Changing a minibinder against S-adenosylmethionine decarboxylase proenzyme

The starting design is a helical minibinder of 91 residues that lays its third helix across a mostly helical surface of its target, S-adenosylmethionine decarboxylase proenzyme. All structures and binding outcomes here are computed, not measured.

Target sequence: MEKLVEKRKIMFGPHLMLDLYKCDRQKLVDVSLAHHVLDELPNILGMNKIMPPYVVPYGGSKNPDSFDKGGISGIVIIAESHISLHSFVEQEYISIDIFSCKQFDSEVATRYLVEAFGAKKIEKTLLMRGKEFPKHMDGALKAMVRQRTDVHRKHE

Starting design: GGGDDDEKEERNFAKAEKKLLKAIKKVAKKNGKKIRRRLRRILRLVRKHRKKFRWWDLLPLIALLETAKNEEQADKKVAIAEKQVARVIAQ

Computed backbone of the complex, before any changes:
Amino acid sequence: MEKLVEKRKIMFGPHLMLDLYKCDRQKLVDVSLAHHVLDELPNILGMNKIMPPYVVPYGGSKNPDSFDKGGISGIVIIAESHISLHSFVEQEYISIDIFSCKQFDSEVATRYLVEAFGAKKIEKTLLMRGKEFPKHMDGALKAMVRQRTDVHRKHE
Amino acid sequence: GGGDDDEKEERNFAKAEKKLLKAIKKVAKKNGKKIRRRLRRILRLVRKHRKKFRWWDLLPLIALLETAKNEEQADKKVAIAEKQVARVIAQ
């Protein structure tokens, strides 16, 4: 009984990571399209924006040997969460992150984004973050301290 | 130039509209008459207010309808689609 109840606890946050391949190059540089997607996708998923989207084109690395020849980058902040995207036009690729404390329909999000950028191949990863997220403030502080300690040790 | 952008918009819209029609037909076949009436109203509104819709405005409708697996999901997702259509028209 207790184990079944614990498995039904609301997980803190789904994190959807999409890698879209073989995209339409013109869509990958369309700032208006990216802004529209970041503005509308929260509405479709039932999320609340706390700022308008911010989208910038960029020309890529100045290092001529770098694979990064430019694209667009964008983000929209949703209360304790975000949606971000970054395109690499020469690779016909865009990476998209959707993290939220709130459950959301990852199938709708994936279908919408694939069509928006004309992707012909995708890589989809859906993870649950914050499995040990405490329901009260004391637990949240302990989790945050533990996370910082673990990152520090790995660098040694 | 400018003519090329308009032609691309029309091609993208025609492609999206064809996908929307297919999604509507699929959901309509699997659901009752109340959902079918709401789907017909969505399509009618998009066509009536065609000039307010960009090609990308159809994509949320398509995604919502294509992912509706049962009548409960169809009811919820059609409601979201109705709100999206109303938002576009109101702009």

At one end of binder helix 3, W55 and W56 lie around the target's L33. Further along, the binder's L59, P60, A63, L64 and T67 cover a patch that includes the target's I44, V108, Y112 and A116. Salt bridges surround this largely nonpolar center, pairing the binder's K19, E66, K77 and R87 with the target's E115, R111, D105 and E40, respectively. Each change is made to the incumbent, the best design so far.

The binder's W56 rests against the target's S32, L33 and H36. Is the W56Y design predicted to bind less well than the starting design? No, it is predicted to bind better, and it becomes the incumbent. Tyrosine keeps the contacts with L33 and H36 and gives up S32. Its smaller ring may fit this spot more comfortably while still offering an aromatic face.

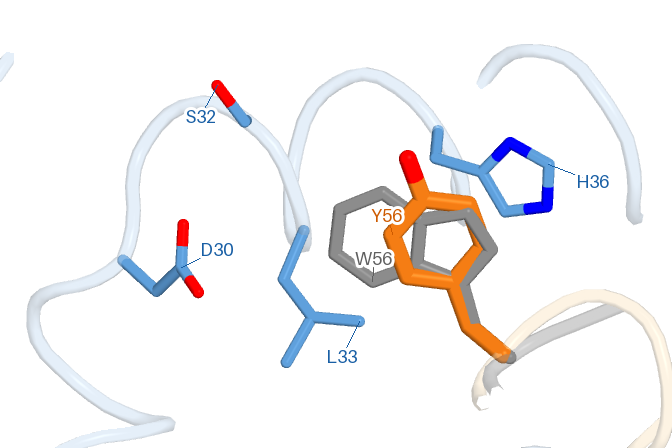
W56Y, with the old side chain in gray, the new one in orange, and the target's D30, S32, L33 and H36 in blue. The close-ups each come from a single predicted structure, whose polar contacts are dashed; the text follows the consensus of the predictions, so the two can differ.

On binder helix 3, L59 meets the target's Y112, E115 and A116. Does L59V raise, lower or preserve predicted binding? It raises it, and the change is kept. Valine touches the same target residues, so the contacts alone do not explain the gain. Perhaps the shorter side chain lets the helices settle together more easily.

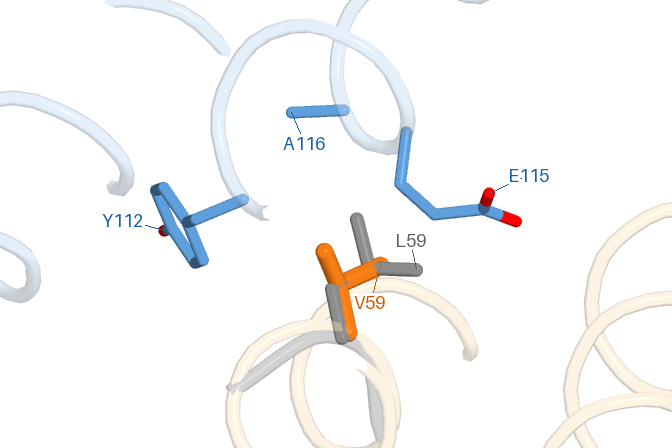
L59V beside the target's Y112, E115 and A116.

The binder's W55 now lies against the target's K27, L33 and A116. Is the W55F design expected to be a better binder than the incumbent? No, they are about on par, and W55 stays. Phenylalanine holds K27 and L33 but loses A116, while the binder's I62 and Q84 pick up contacts with the target's E115 and I44, respectively. These shifts may offset one another.

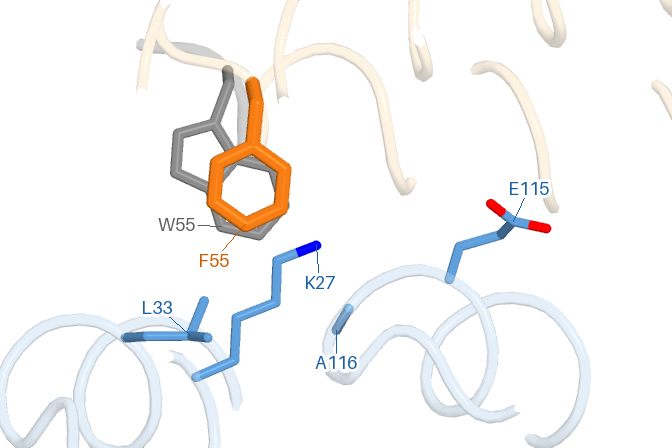
W55F with the target's K27, L33, E115 and A116.

Toward the far end of helix 3, the binder's T67 touches the target's E107, V108 and R111. After T67Y, is the design predicted to bind more or less tightly? Much less tightly, so threonine remains. Tyrosine keeps those neighbors and adds a hydrogen bond to E107, and the binder's Q84 reaches the target's I44. The contacts do not account for the loss, though the large ring may be hard to accommodate. An added hydrogen bond does not guarantee a better interface.

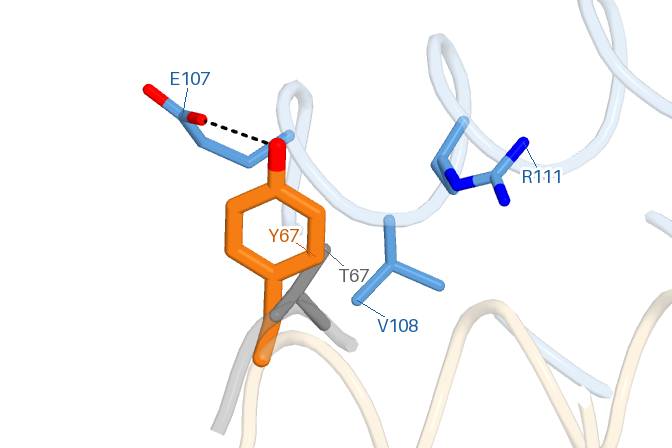
T67Y next to the target's E107, V108 and R111.

The binder's W55 contacts the target's K27, L33 and A116, and its neighbor Y56 contacts L33 and H36. What happens to predicted binding with W55M and Y56L together? It weakens, and the pair is dropped. M55 has no lasting contact, and L56 lies against the target's Y112 and A116 instead. Packing is also lost between binder K19 and target E115, and between binder L64 and target I44. Aromatic rings probably help seat this end of the helix, but neither change can be blamed alone.

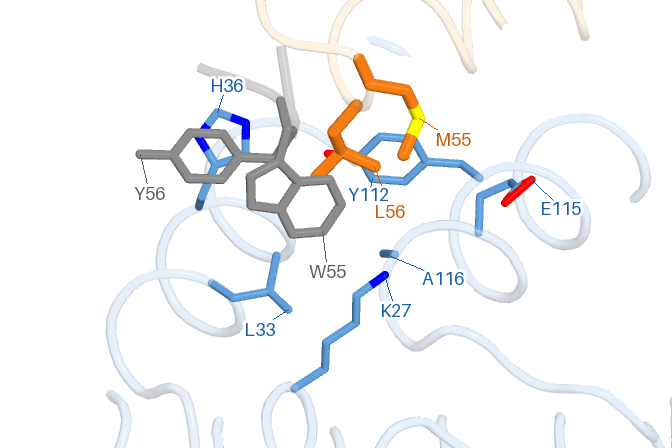
W55M and Y56L among the target's K27, L33, H36, Y112, E115 and A116.

The binder's A63 sits against the target's R111 and Y112, while binder E66 forms a salt bridge with R111. Is a design with A63M and E66K predicted to bind less well than the incumbent? Yes, far less well, and it is set aside. It cannot be placed reliably on the target, so its contacts are unknown. Methionine may crowd a tight space and lysine may repel R111, but this design does not separate the two effects.

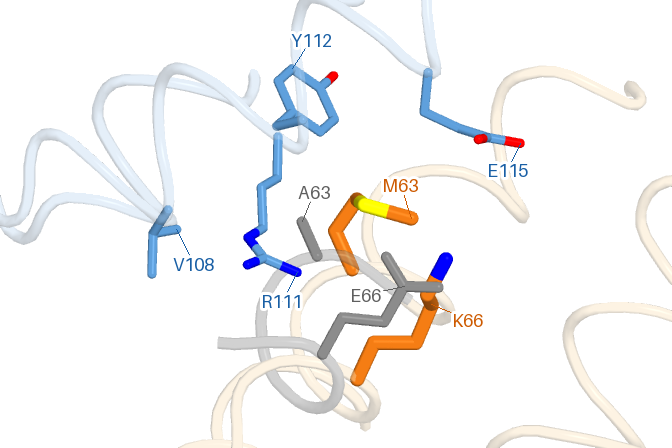
A63M and E66K with the target's V108, R111, Y112 and E115.

In the incumbent, D57 on helix 3 only grazes the target's H36, and R87 on helix 4 has just slight contact with the target's E40 and N43. Do D57L and R87Y together raise, lower or preserve predicted binding? They lower it sharply, and neither is kept. No dependable arrangement of the complex emerges. Such light contacts hardly explain so large a loss, although removing a positive charge near E40 or making a polar rim more hydrophobic could contribute.

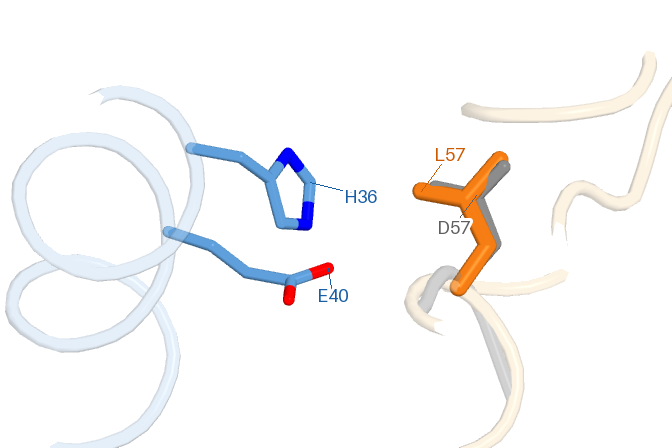
D57L near the target's H36 and E40.

From helix 1, the binder's K19 lies along the target's E115 and forms a salt bridge with it, while binder E66 pairs with target R111. Is a design with K19R and E66Q expected to be a better binder than the incumbent? No, it is expected to be a poorer one, and the incumbent stands. R19 keeps the salt bridge but not the packing, and Q66 touches R111 without a charge to match it. The lost ion pair is a plausible cause, though the arginine may share responsibility.

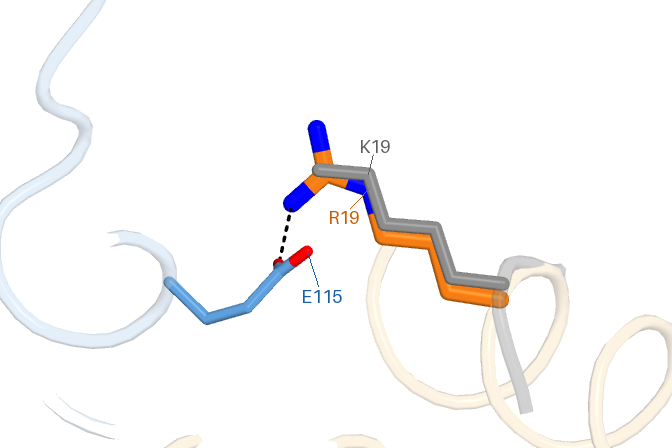
K19R beside the target's E115.

The binder's I62, on helix 3, makes no consistent contact with the target. After I62Y, is the design predicted to bind more or less tightly? Less tightly, so isoleucine stays. Tyrosine reaches the target's E115, resting against it and forming a hydrogen bond, while the binder's K19 loses its packing there. The new contact may come at the expense of a more useful one.

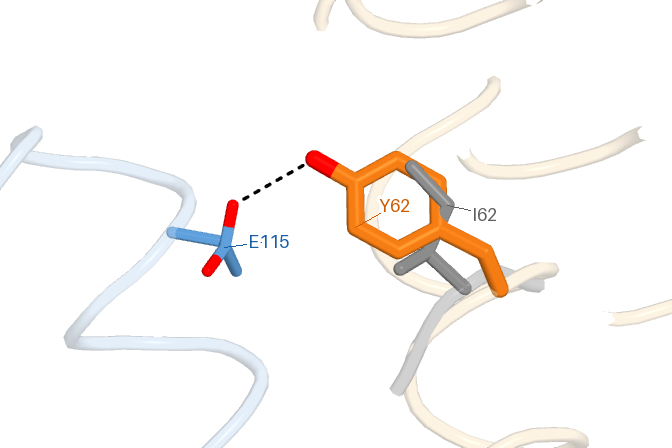
I62Y and the target's E115.

The binder's Y56 meets the target's L33 and H36, and binder L64 meets the target's I44 and V108. What happens to predicted binding with Y56R and L64E? It gets much weaker, and both changes are discarded. The prediction finds no trustworthy position for the binder. Each change puts a charge against nonpolar target side chains, where shedding water is probably costly, though their separate shares are unknown.

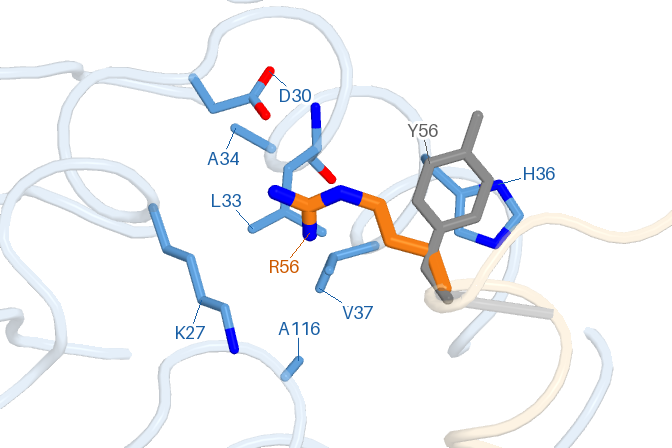
Y56R, overlaid on the earlier design's pose, with nearby target residues including D30, L33, H36 and V37.

On binder helix 1, N12 brushes the target's K27, and E17 has no regular partner on the target. Do N12D and E17Y together raise, lower or preserve predicted binding? They raise it, and both pass into the new incumbent. D12 still only brushes K27, Y17 makes no stable contact, and the binder's Q84 gains contact with the target's I44. Aspartate might attract K27 at a distance, but the contacts give no clear explanation, and neither change can claim the credit alone.

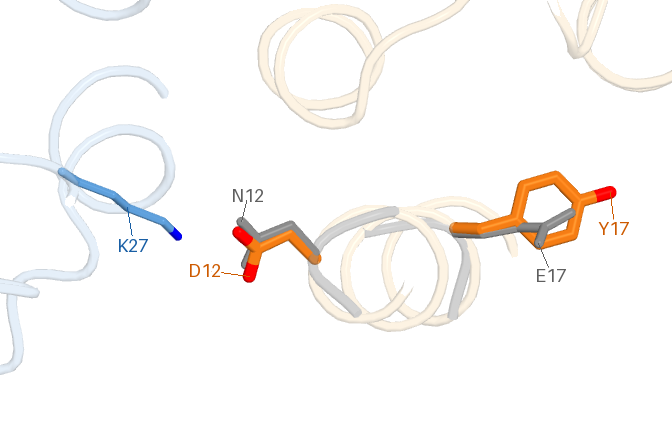
N12D and E17Y with the target's K27.

The binder's V59 touches the target's Y112, E115 and A116, while binder R87 now forms a salt bridge with target E40 and leans on N43. Is a design with V59I and R87T predicted to bind less well than the incumbent? Yes, by a wide margin, and it is not kept. Its placement on the target is uncertain. Threonine cannot supply the salt bridge, and isoleucine restores bulk where valine has already outdone leucine, so either change could be responsible.

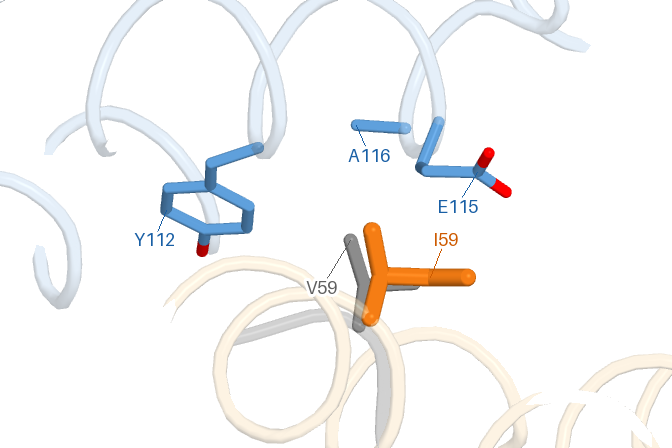
V59I, superimposed on the earlier design's pose, with the target's Y112, E115 and A116.

On binder helix 4, I80 rests against the target's I44. Is the I80V design expected to be a better binder than the incumbent? No, they come out roughly level, and I80 is retained. Valine still reaches I44, which suggests that the extra methyl group matters little. A close approach between the like charges of binder E66 and target E115 also disappears, without an evident net benefit.

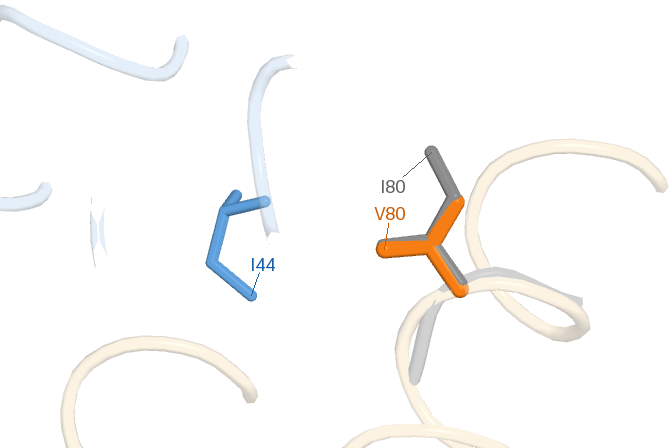
I80V beside the target's I44.

The binder's D57 lightly touches the target's H36, and K77 on binder helix 4 forms a salt bridge with target D105 while lying against V108. After D57N and K77V, is the design predicted to bind more or less tightly? Far less tightly, and the incumbent is unchanged. The modelled complex is too uncertain to show new contacts. Valine has neither the charge nor the reach of lysine, making it a suspect, though this pair alone cannot clear D57N.

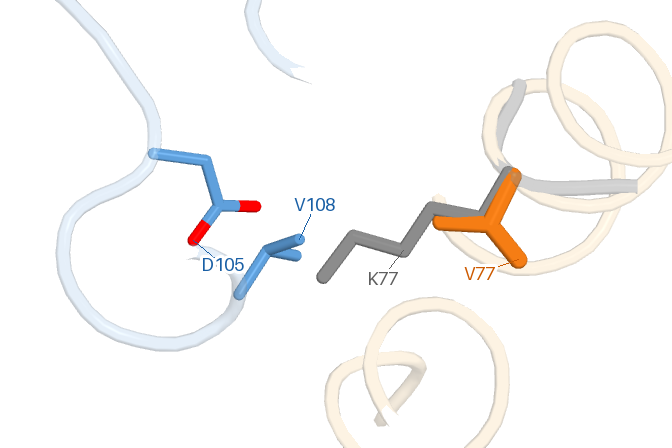
K77V, placed on the earlier design's pose, with the target's D105 and V108.

The incumbent's K77 still engages the target's D105 and V108. What happens to predicted binding with K77S alone? It falls steeply, so lysine stays. Again the binder has no reliable placement. This isolates position 77 and suggests that its charged tip, its long nonpolar stem or both are important. Losing lysine could therefore be enough to explain the previous result too.

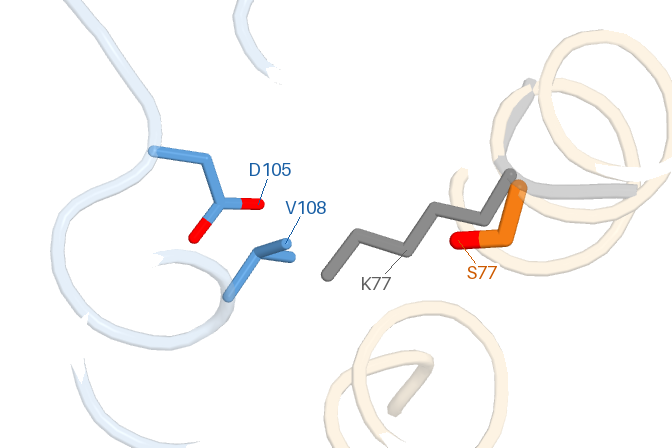
K77S, overlaid on the earlier design's pose, with the target's D105 and V108.

The binder's A63 tucks its methyl group against the target's R111 and Y112. Is the A63L design predicted to bind less well than the incumbent? Yes, far less well, and alanine is retained. No convincing bound arrangement is found. Leucine probably needs more room than the gap between the helices allows, which also fits the earlier design carrying methionine here.

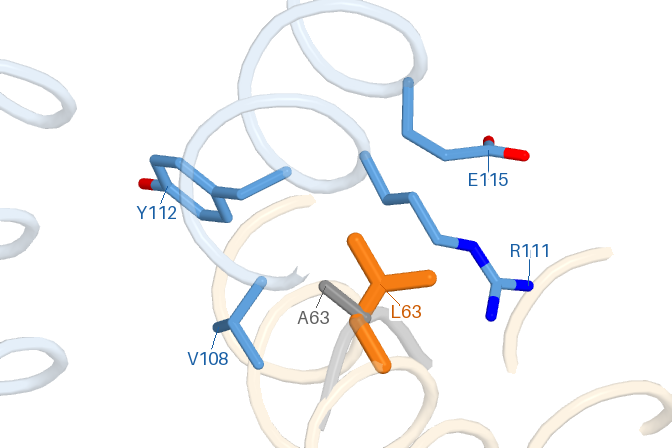
A63L with the target's V108, R111, Y112 and E115.

The best design overall carries N12D, E17Y, W56Y and L59V. It is predicted to bind far better than the starting design, and its interface is modelled with confidence.

Final design: GGGDDDEKEERDFAKAYKKLLKAIKKVAKKNGKKIRRRLRRILRLVRKHRKKFRWYDLVPLIALLETAKNEEQADKKVAIAEKQVARVIAQ

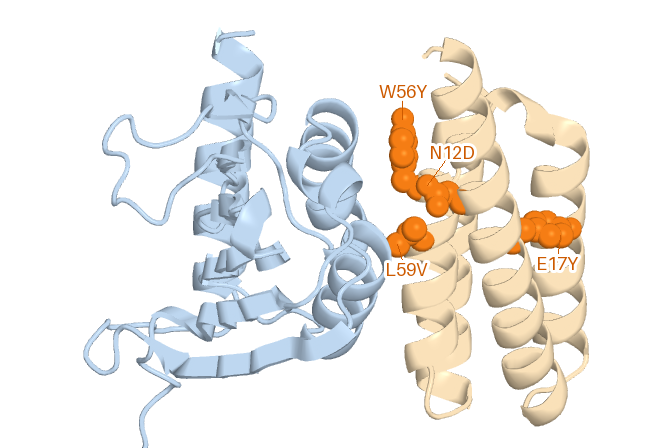
The whole final complex, with the target in pale blue, the binder in pale orange and the side chains that differ from the start as orange spheres.

For this target, the predictions favor a closely fitting helix with aromatic residues at one end and compact ones along the middle. On the binder, that means tryptophan or phenylalanine at 55 and tyrosine at 56, around the target's L33. It means valine at 59 and alanine at 63 against the target's Y112, and threonine rather than tyrosine at 67. The binder's P60, L64 and either isoleucine or valine at 80 cover the target's I44.

Around that center, the predictions favor complementary charges, most clearly binder K77 opposite target D105. The binder's K19, E66 and R87, facing the target's E115, R111 and E40, also look worth keeping, as do D12 and Y17 on binder helix 1, although the evidence for all of these comes from paired changes. The predictions argue against bulky side chains at 63 and 67, tyrosine at 62, giving up both aromatic rings at 55 and 56, and introducing charges at 56 and 64 together.